Engineer: The target is a site-specific integrase from Pseudomonadota, possibly a single domain of it: MGHPLAWAYVRFAIETAMRRGEILSLRWRDAFLSQGCVHIPKTKNGRPRTVPLTDEAIDVLKALRPQGEYVFPIDIHALRWAWTTACKRASIEDLRLHDLRHEGVSRLLELGLSPPEVATVSGHLTLSQLMRYTHPDAQRIRAKLAGRRTGQSVD

The starting design is a 93-residue minibinder: GHAALIEAYRRAKRDPGDGDDYERREDELIQDTLKAAGRHPDDEAVVDVGIEILEEMIPRSALAALSRDDLRRILAATDADEIDRIIDEAARQ

What does the site look like?

Analyst: It is rich in positive charge. The binder's helix 2 runs past target Arg20, Arg80, Arg96, His98 and Arg101. Helix 3 and the following loop meet target His77 and Trp81, while helix 6 reaches target Lys88 and Arg89. All structures and binding effects here are computed predictions, not measurements. Each mutant is built on, and compared with, the best design so far, the incumbent.

Engineer: Does binding survive p.Asp27Tyr intact?

Analyst: No, it is predicted to weaken sharply. Binder Asp27, in helix 2, forms salt bridges with target Arg20 and Arg80 and a hydrogen bond to the His98 backbone. With tyrosine, no reliable binding arrangement emerges. A bulky, neutral ring probably cannot replace a compact carboxylate among arginines.

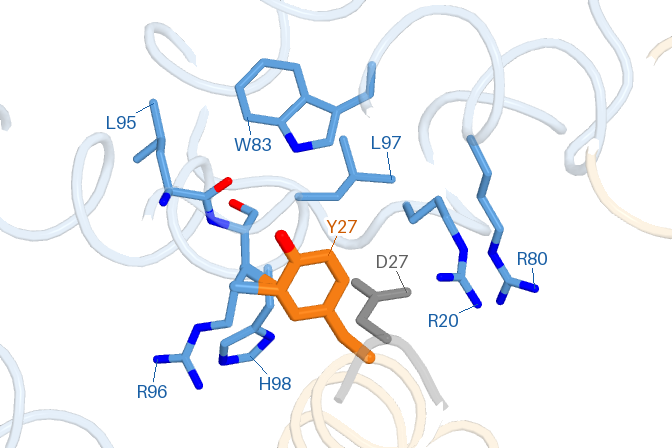
The p.Asp27Tyr mutation near target Arg20, Arg80 and His98, with the old side chain gray, the new one orange and target residues blue. Dashes in these pictures mark polar contacts in a single prediction; the discussion ignores those that don't recur across predictions.

Engineer: Does p.Glu28Asp impair binding?

Analyst: No, predicted binding improves, and this becomes the incumbent. The shorter acid in helix 2 gives up packing against target Arg96 but keeps the salt bridge. Binder Asp32 now pairs with that arginine too, which may explain the gain.

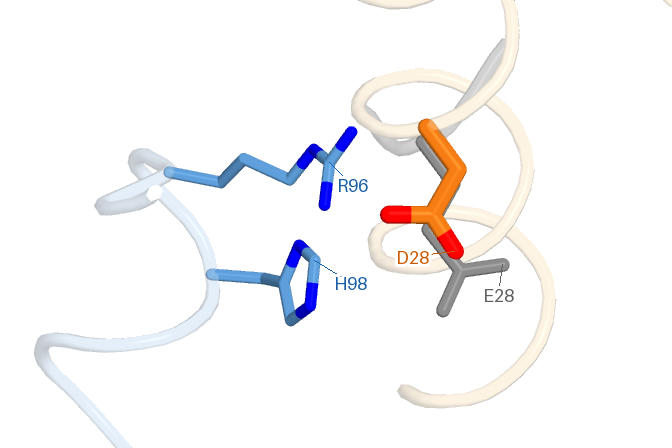
The p.Glu28Asp mutation with target Arg96 and His98.

Engineer: I'm deciding whether to order p.Asp27Asn. Does it bind better or worse than the incumbent?

Analyst: Far worse, by prediction, with no trustworthy placement on the target. Asparagine is about aspartate's size but cannot form its salt bridges to target Arg20 and Arg80. Together with the tyrosine result, this suggests that the charge itself matters.

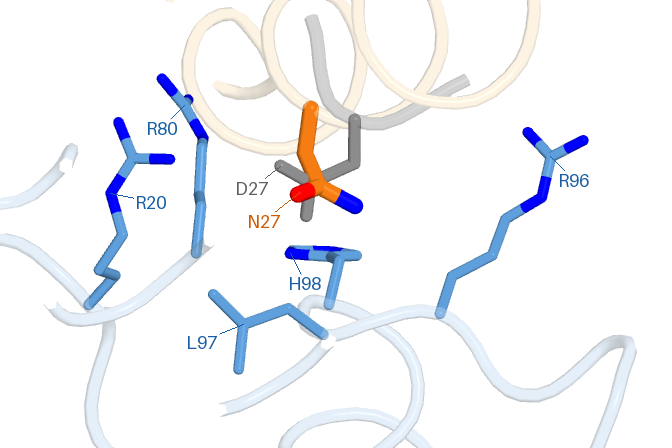
The p.Asp27Asn mutation with target Arg20, Arg80 and His98.

Engineer: Is binding preserved, improved or reduced following p.Asp20Ser?

Analyst: Reduced, in the model. Binder Asp20, early in helix 2, pairs with target Arg19 and Arg101. Serine makes no lasting contact, presumably because it is short and uncharged. Binder Gln31 also loses its hydrogen bond to target Arg96.

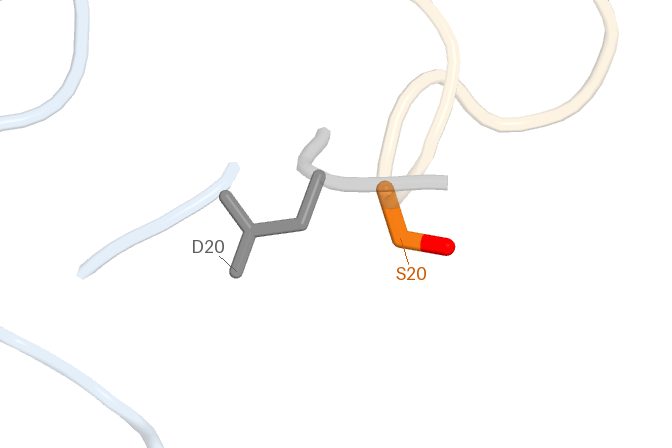
The p.Asp20Ser mutation, with the old binder laid onto the new pose and no target residue close enough to draw.

Engineer: Tell me what p.Leu54Glu + p.Ala80Ser does to affinity.

Analyst: It lowers predicted affinity greatly. Binder Leu54 in helix 3 only grazes target Trp81, and Ala80 in helix 6 rests against target Arg89. The mutant has no dependable docking position. Both mutations make nonpolar positions polar, which could disturb the fold or the interface, but their effects cannot be separated.

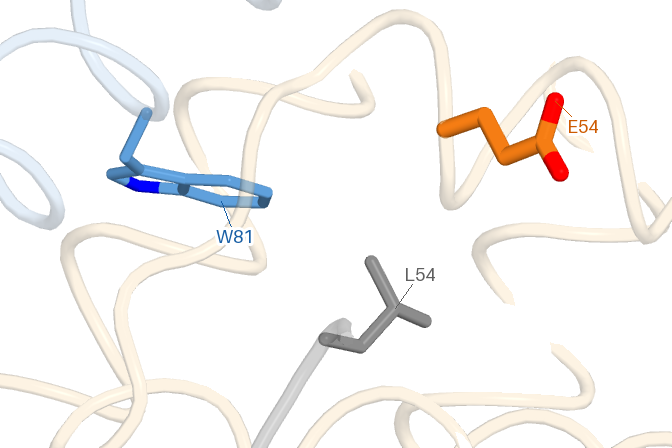
The p.Leu54Glu mutation beside target Trp81, with the mutant laid onto the earlier design's pose.

Engineer: Does p.Glu56Tyr + p.Pro59Gly weaken or strengthen the association?

Analyst: It weakens the modelled association severely. Binder Glu56 in helix 3 lies against target His77, and Pro59 in the next loop against target Trp81. The mutant's placement is too uncertain to read new contacts. Glycine removes a ring and loosens the loop, while tyrosine adds bulk; either could be responsible.

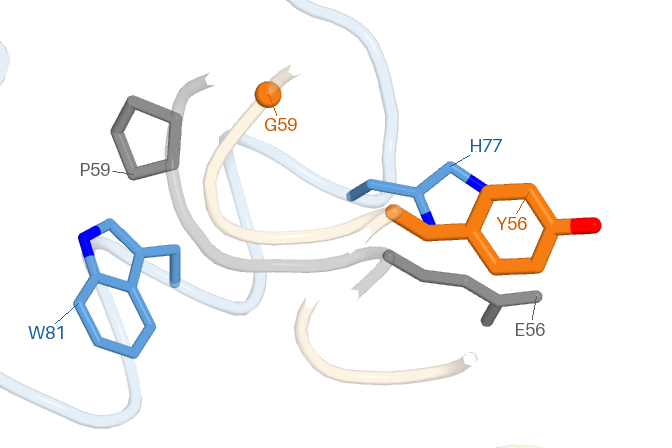
The p.Glu56Tyr + p.Pro59Gly mutations with target His77 and Trp81.

Engineer: Does binding survive p.Asp28Glu + p.Gln31His intact?

Analyst: Yes, and it is predicted to improve, giving a new incumbent. Restored Glu28 packs against target Arg96 without the salt bridge. His31, also in helix 2, keeps glutamine's hydrogen bond to the target Glu93 backbone and its packing against Arg96, though not the hydrogen bond to that arginine. This design differs from the start only by His31, so histidine appears helpful, perhaps because its flat ring suits the arginine.

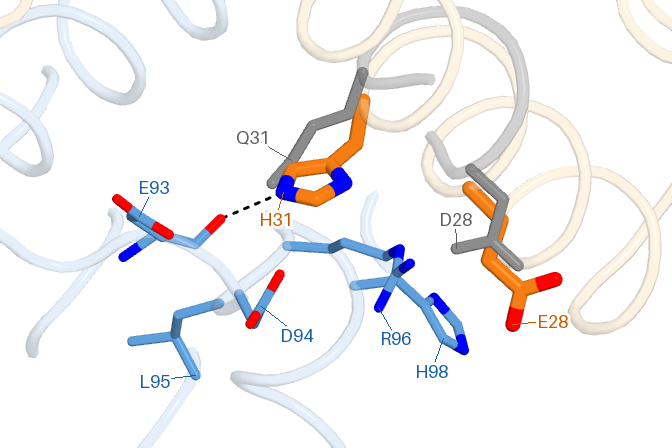
The p.Asp28Glu + p.Gln31His mutations with target Glu93, Asp94 and Arg96.

Engineer: Does p.Asp18Leu + p.Arg24Pro impair binding?

Analyst: Yes, heavily in the prediction, and the binder sits differently. Binder loop residue Asp18 brushes target Asn45, whereas leucine makes no stable contact. Binder Arg24 lies against target His98, which proline hardly reaches. Proline may distort helix 2, though it is not tested alone.

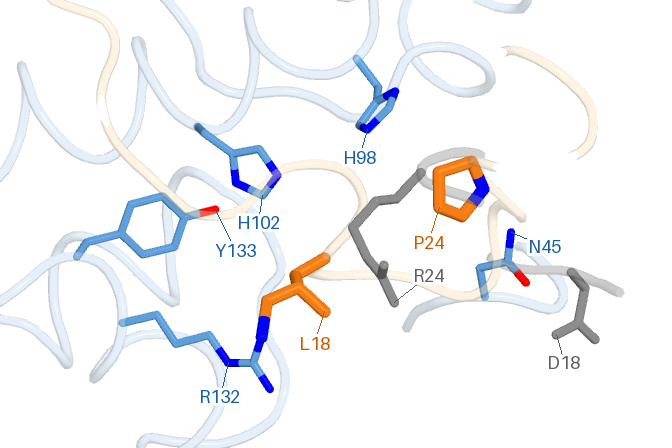
The p.Asp18Leu + p.Arg24Pro mutations with target Asn45, His98 and Arg132.

Engineer: If I order p.Ser61Asp, should I expect better or worse binding than the incumbent's?

Analyst: Better; predicted binding improves, and the mutation is carried forward. Neither serine nor aspartate at this helix 4 position keeps contact with the target, so contacts do not explain it. Extra negative charge may suit the basic target, or steady the start of the helix.

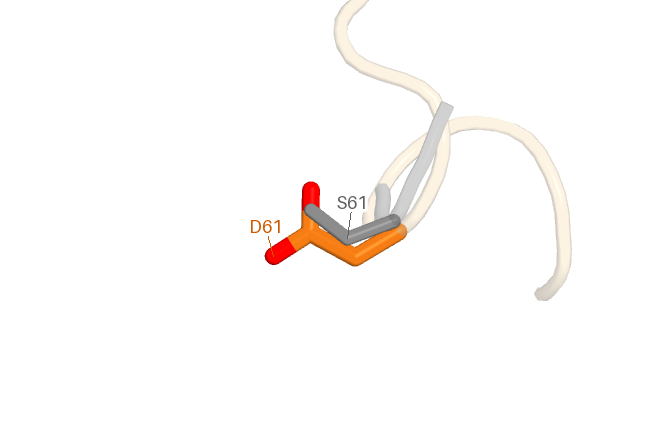
The p.Ser61Asp mutation, with no target residue close enough to draw.

Engineer: Is binding preserved, improved or reduced with p.Glu23Asp?

Analyst: Greatly reduced, as computed. Binder Glu23 in helix 2 pairs with target Arg19 and hydrogen-bonds to the backbone of Arg20 and Gly21. Aspartate loses these and pairs with Arg20 instead. Binder Asp18 gains a salt bridge to target Lys44, while Asp20 loses its hydrogen bond to target His98. The charge is unchanged, so reach seems to matter.

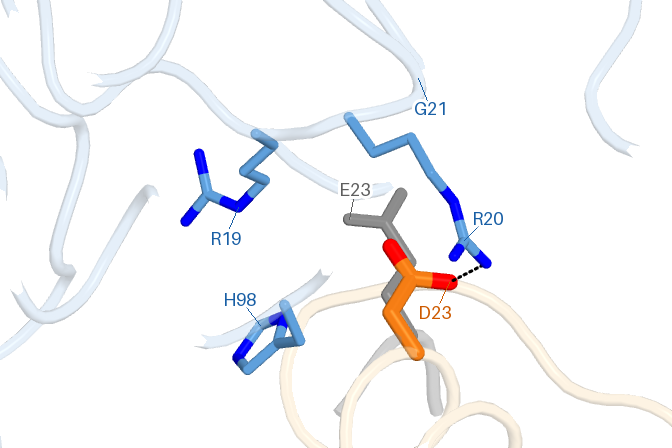
The p.Glu23Asp mutation with target Arg19, Arg20 and Gly21.

Engineer: What does p.Gly19Tyr do to affinity?

Analyst: It lowers predicted affinity steeply. Binder Gly19, in the loop before helix 2, skims target Arg19 and Asn45. Tyrosine presses against both and hydrogen-bonds to the target Gly21 backbone, but neighbouring binder Asp20 loses its His98 hydrogen bond and its packing against Arg101. The new contacts may come at the cost of displacing that neighbour.

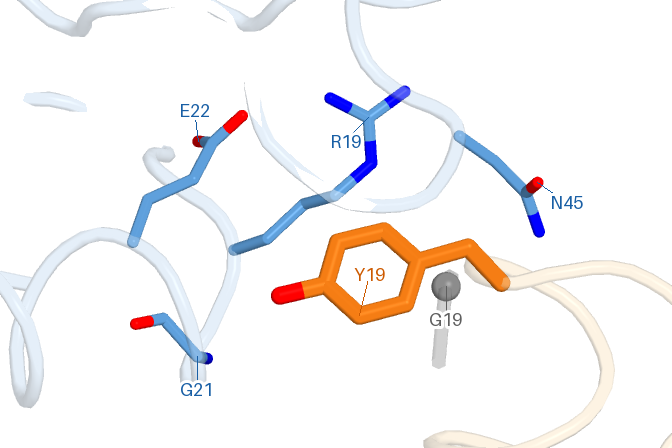
The p.Gly19Tyr mutation with target Arg19, Gly21 and Asn45.

Engineer: Does p.Met57Glu weaken or strengthen the association?

Analyst: It weakens it greatly in the model. Binder Met57 in helix 3 nestles against target Arg80 and Trp81. Glutamate gains a salt bridge to Arg80 but leaves Trp81, and the Asp20 hydrogen bond to target His98 disappears. Nonpolar contact with the tryptophan seems worth more than another charge pair.

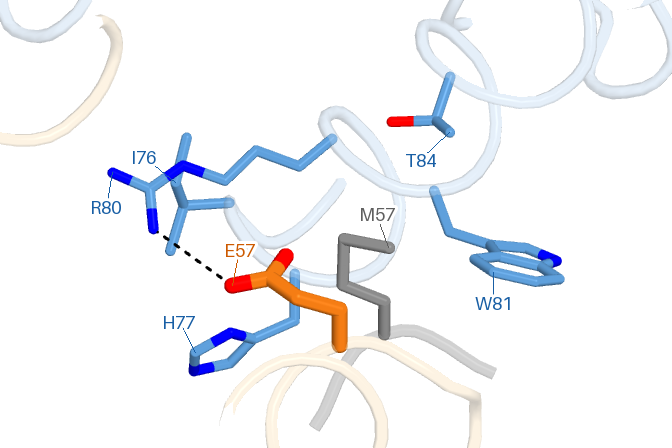
The p.Met57Glu mutation with target Arg80 and Trp81.

Engineer: Does binding come through p.Glu23Asp + p.Asp84Glu intact?

Analyst: No, the predicted loss is large. Binder Asp23 again lacks the hydrogen bonds to the target backbone, and Asp20 its bond to His98, although Glu28 now touches that histidine. In helix 6, Glu84 keeps aspartate's salt bridge to target Arg89. Since p.Glu23Asp is so costly alone, it is probably sufficient to explain this.

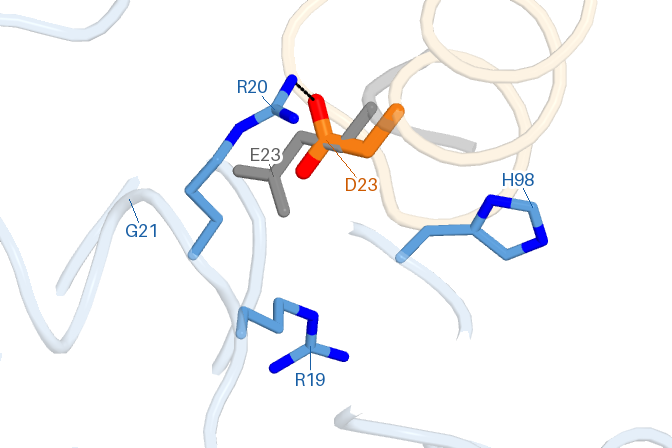
The p.Glu23Asp mutation in the double mutant, with target Arg19, Arg20 and Gly21.

Engineer: Does p.Glu28Asp + p.Arg39Glu impair binding?

Analyst: Yes, predicted binding is impaired. Binder Asp28 regains the salt bridge to target Arg96, and binder Asp27 and His31 add contacts there. But reversing the charge at 39, in helix 2, breaks its pairing with target Glu93, and binder Lys35 loses target Asp94. Asp20 trades its His98 hydrogen bond for packing. An acid facing this acidic patch is the likelier cause, although Asp28 is never tested alone beside His31.

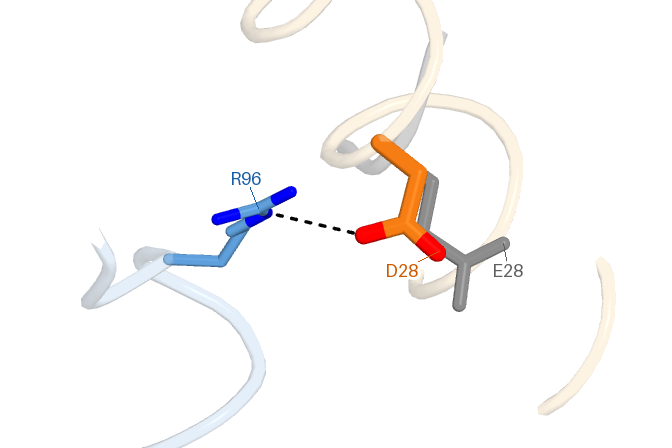
The p.Glu28Asp mutation in the double mutant, with target Arg96.

Engineer: I'm weighing an order for p.Gly19Asp. Better or worse than the incumbent?

Analyst: Worse; computed binding drops. Aspartate only grazes target Asn45, loses glycine's light touch on Arg19, and binder Asp20 again loses its His98 hydrogen bond. As tyrosine also fares poorly, this loop may prefer glycine's small size or backbone freedom.

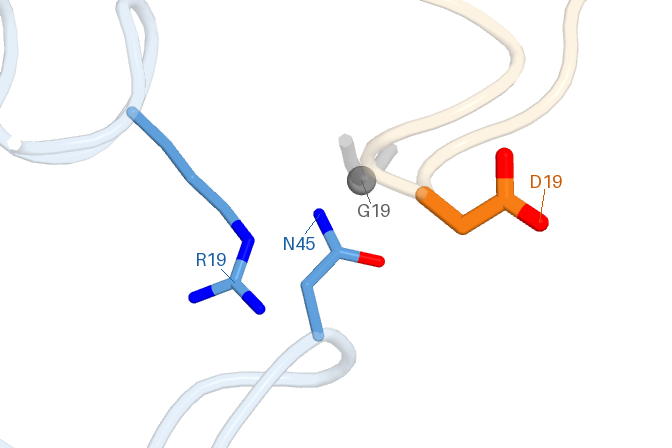
The p.Gly19Asp mutation with target Arg19 and Asn45.

Engineer: Is binding preserved, improved or reduced following p.Arg24Glu + p.Ile30Thr?

Analyst: Much reduced in the prediction, and the binder shifts. Glu24 stays against target His98 and adds a hydrogen bond to His102, but Thr30, further along helix 2, largely loses isoleucine's contact with target Arg80. Binder Asp20 loses its His98 bond and Arg101 packing, and Asp32 its Arg96 salt bridge. Either mutation could drive the shift.

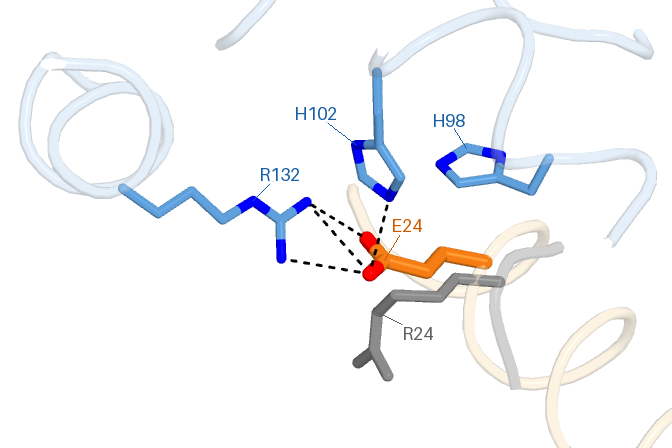
The p.Arg24Glu mutation in the double mutant, with target His98, His102 and Arg132.

Engineer: Tell me what p.Glu26Met + p.Ile83Val does to affinity.

Analyst: It lowers expected affinity sharply. Binder Glu26 in helix 2 forms salt bridges to target Arg20 and Arg80, whereas methionine merely brushes Arg80. Val83 in helix 6 keeps isoleucine's contacts with target Trp81 and Lys88. Binder Glu28 moves from Arg96 to His98, and Asp20 loses its His98 bond. The missing charge is the more plausible cause, but it is not isolated.

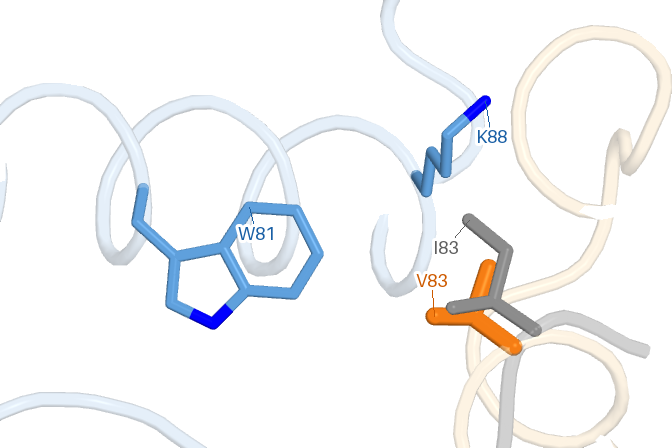
The p.Ile83Val mutation in the double mutant, with target Trp81 and Lys88.

Engineer: Which design comes out best overall?

Analyst: The one carrying p.Gln31His + p.Ser61Asp, with position 28 back to glutamate. It is predicted to bind far better than the start, with a confidently modelled interface. In that model, His31 rests against target Asp94 and Arg96. Its sequence is: GHAALIEAYRRAKRDPGDGDDYERREDELIHDTLKAAGRHPDDEAVVDVGIEILEEMIPRDALAALSRDDLRRILAATDADEIDRIIDEAARQ

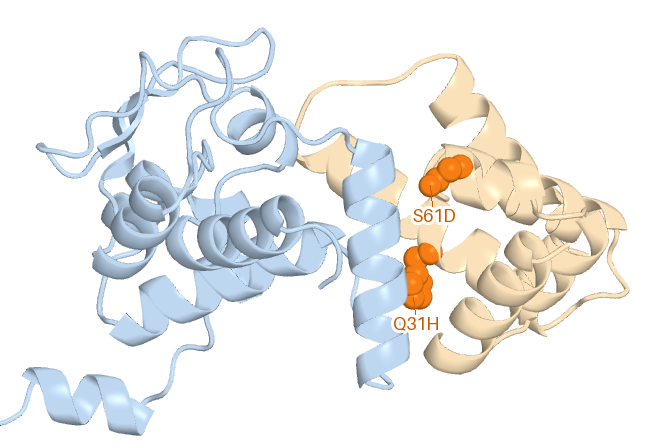
The whole final complex, with the target pale blue, the binder pale orange and side chains that differ from the start as orange spheres.

Engineer: So what does this target want from a binder?

Analyst: The predictions favor an acidic face on helix 2: Asp27, and probably Glu26, toward target Arg20 and Arg80; Asp20 toward Arg101; and the longer Glu23 to reach the backbone of Arg20 and Gly21. Near target Arg96, they favor histidine at 31 and accommodate either acid at 28. Binder Lys35 and Arg39 appear best left positive, opposite target Asp94 and Glu93.

Around target Trp81, they favor nonpolar contact from Met57, supported by Ile58, Pro59 and Ile83, while Asp84 pairs with target Arg89. Outside the interface, they prefer aspartate to serine at 61.

They argue against neutralizing Asp20 or Asp27, shortening Glu23, replacing Gly19 or making position 57 acidic. On this target, a new salt bridge or hydrogen bond is no guarantee of better predicted binding when existing contacts are lost with it.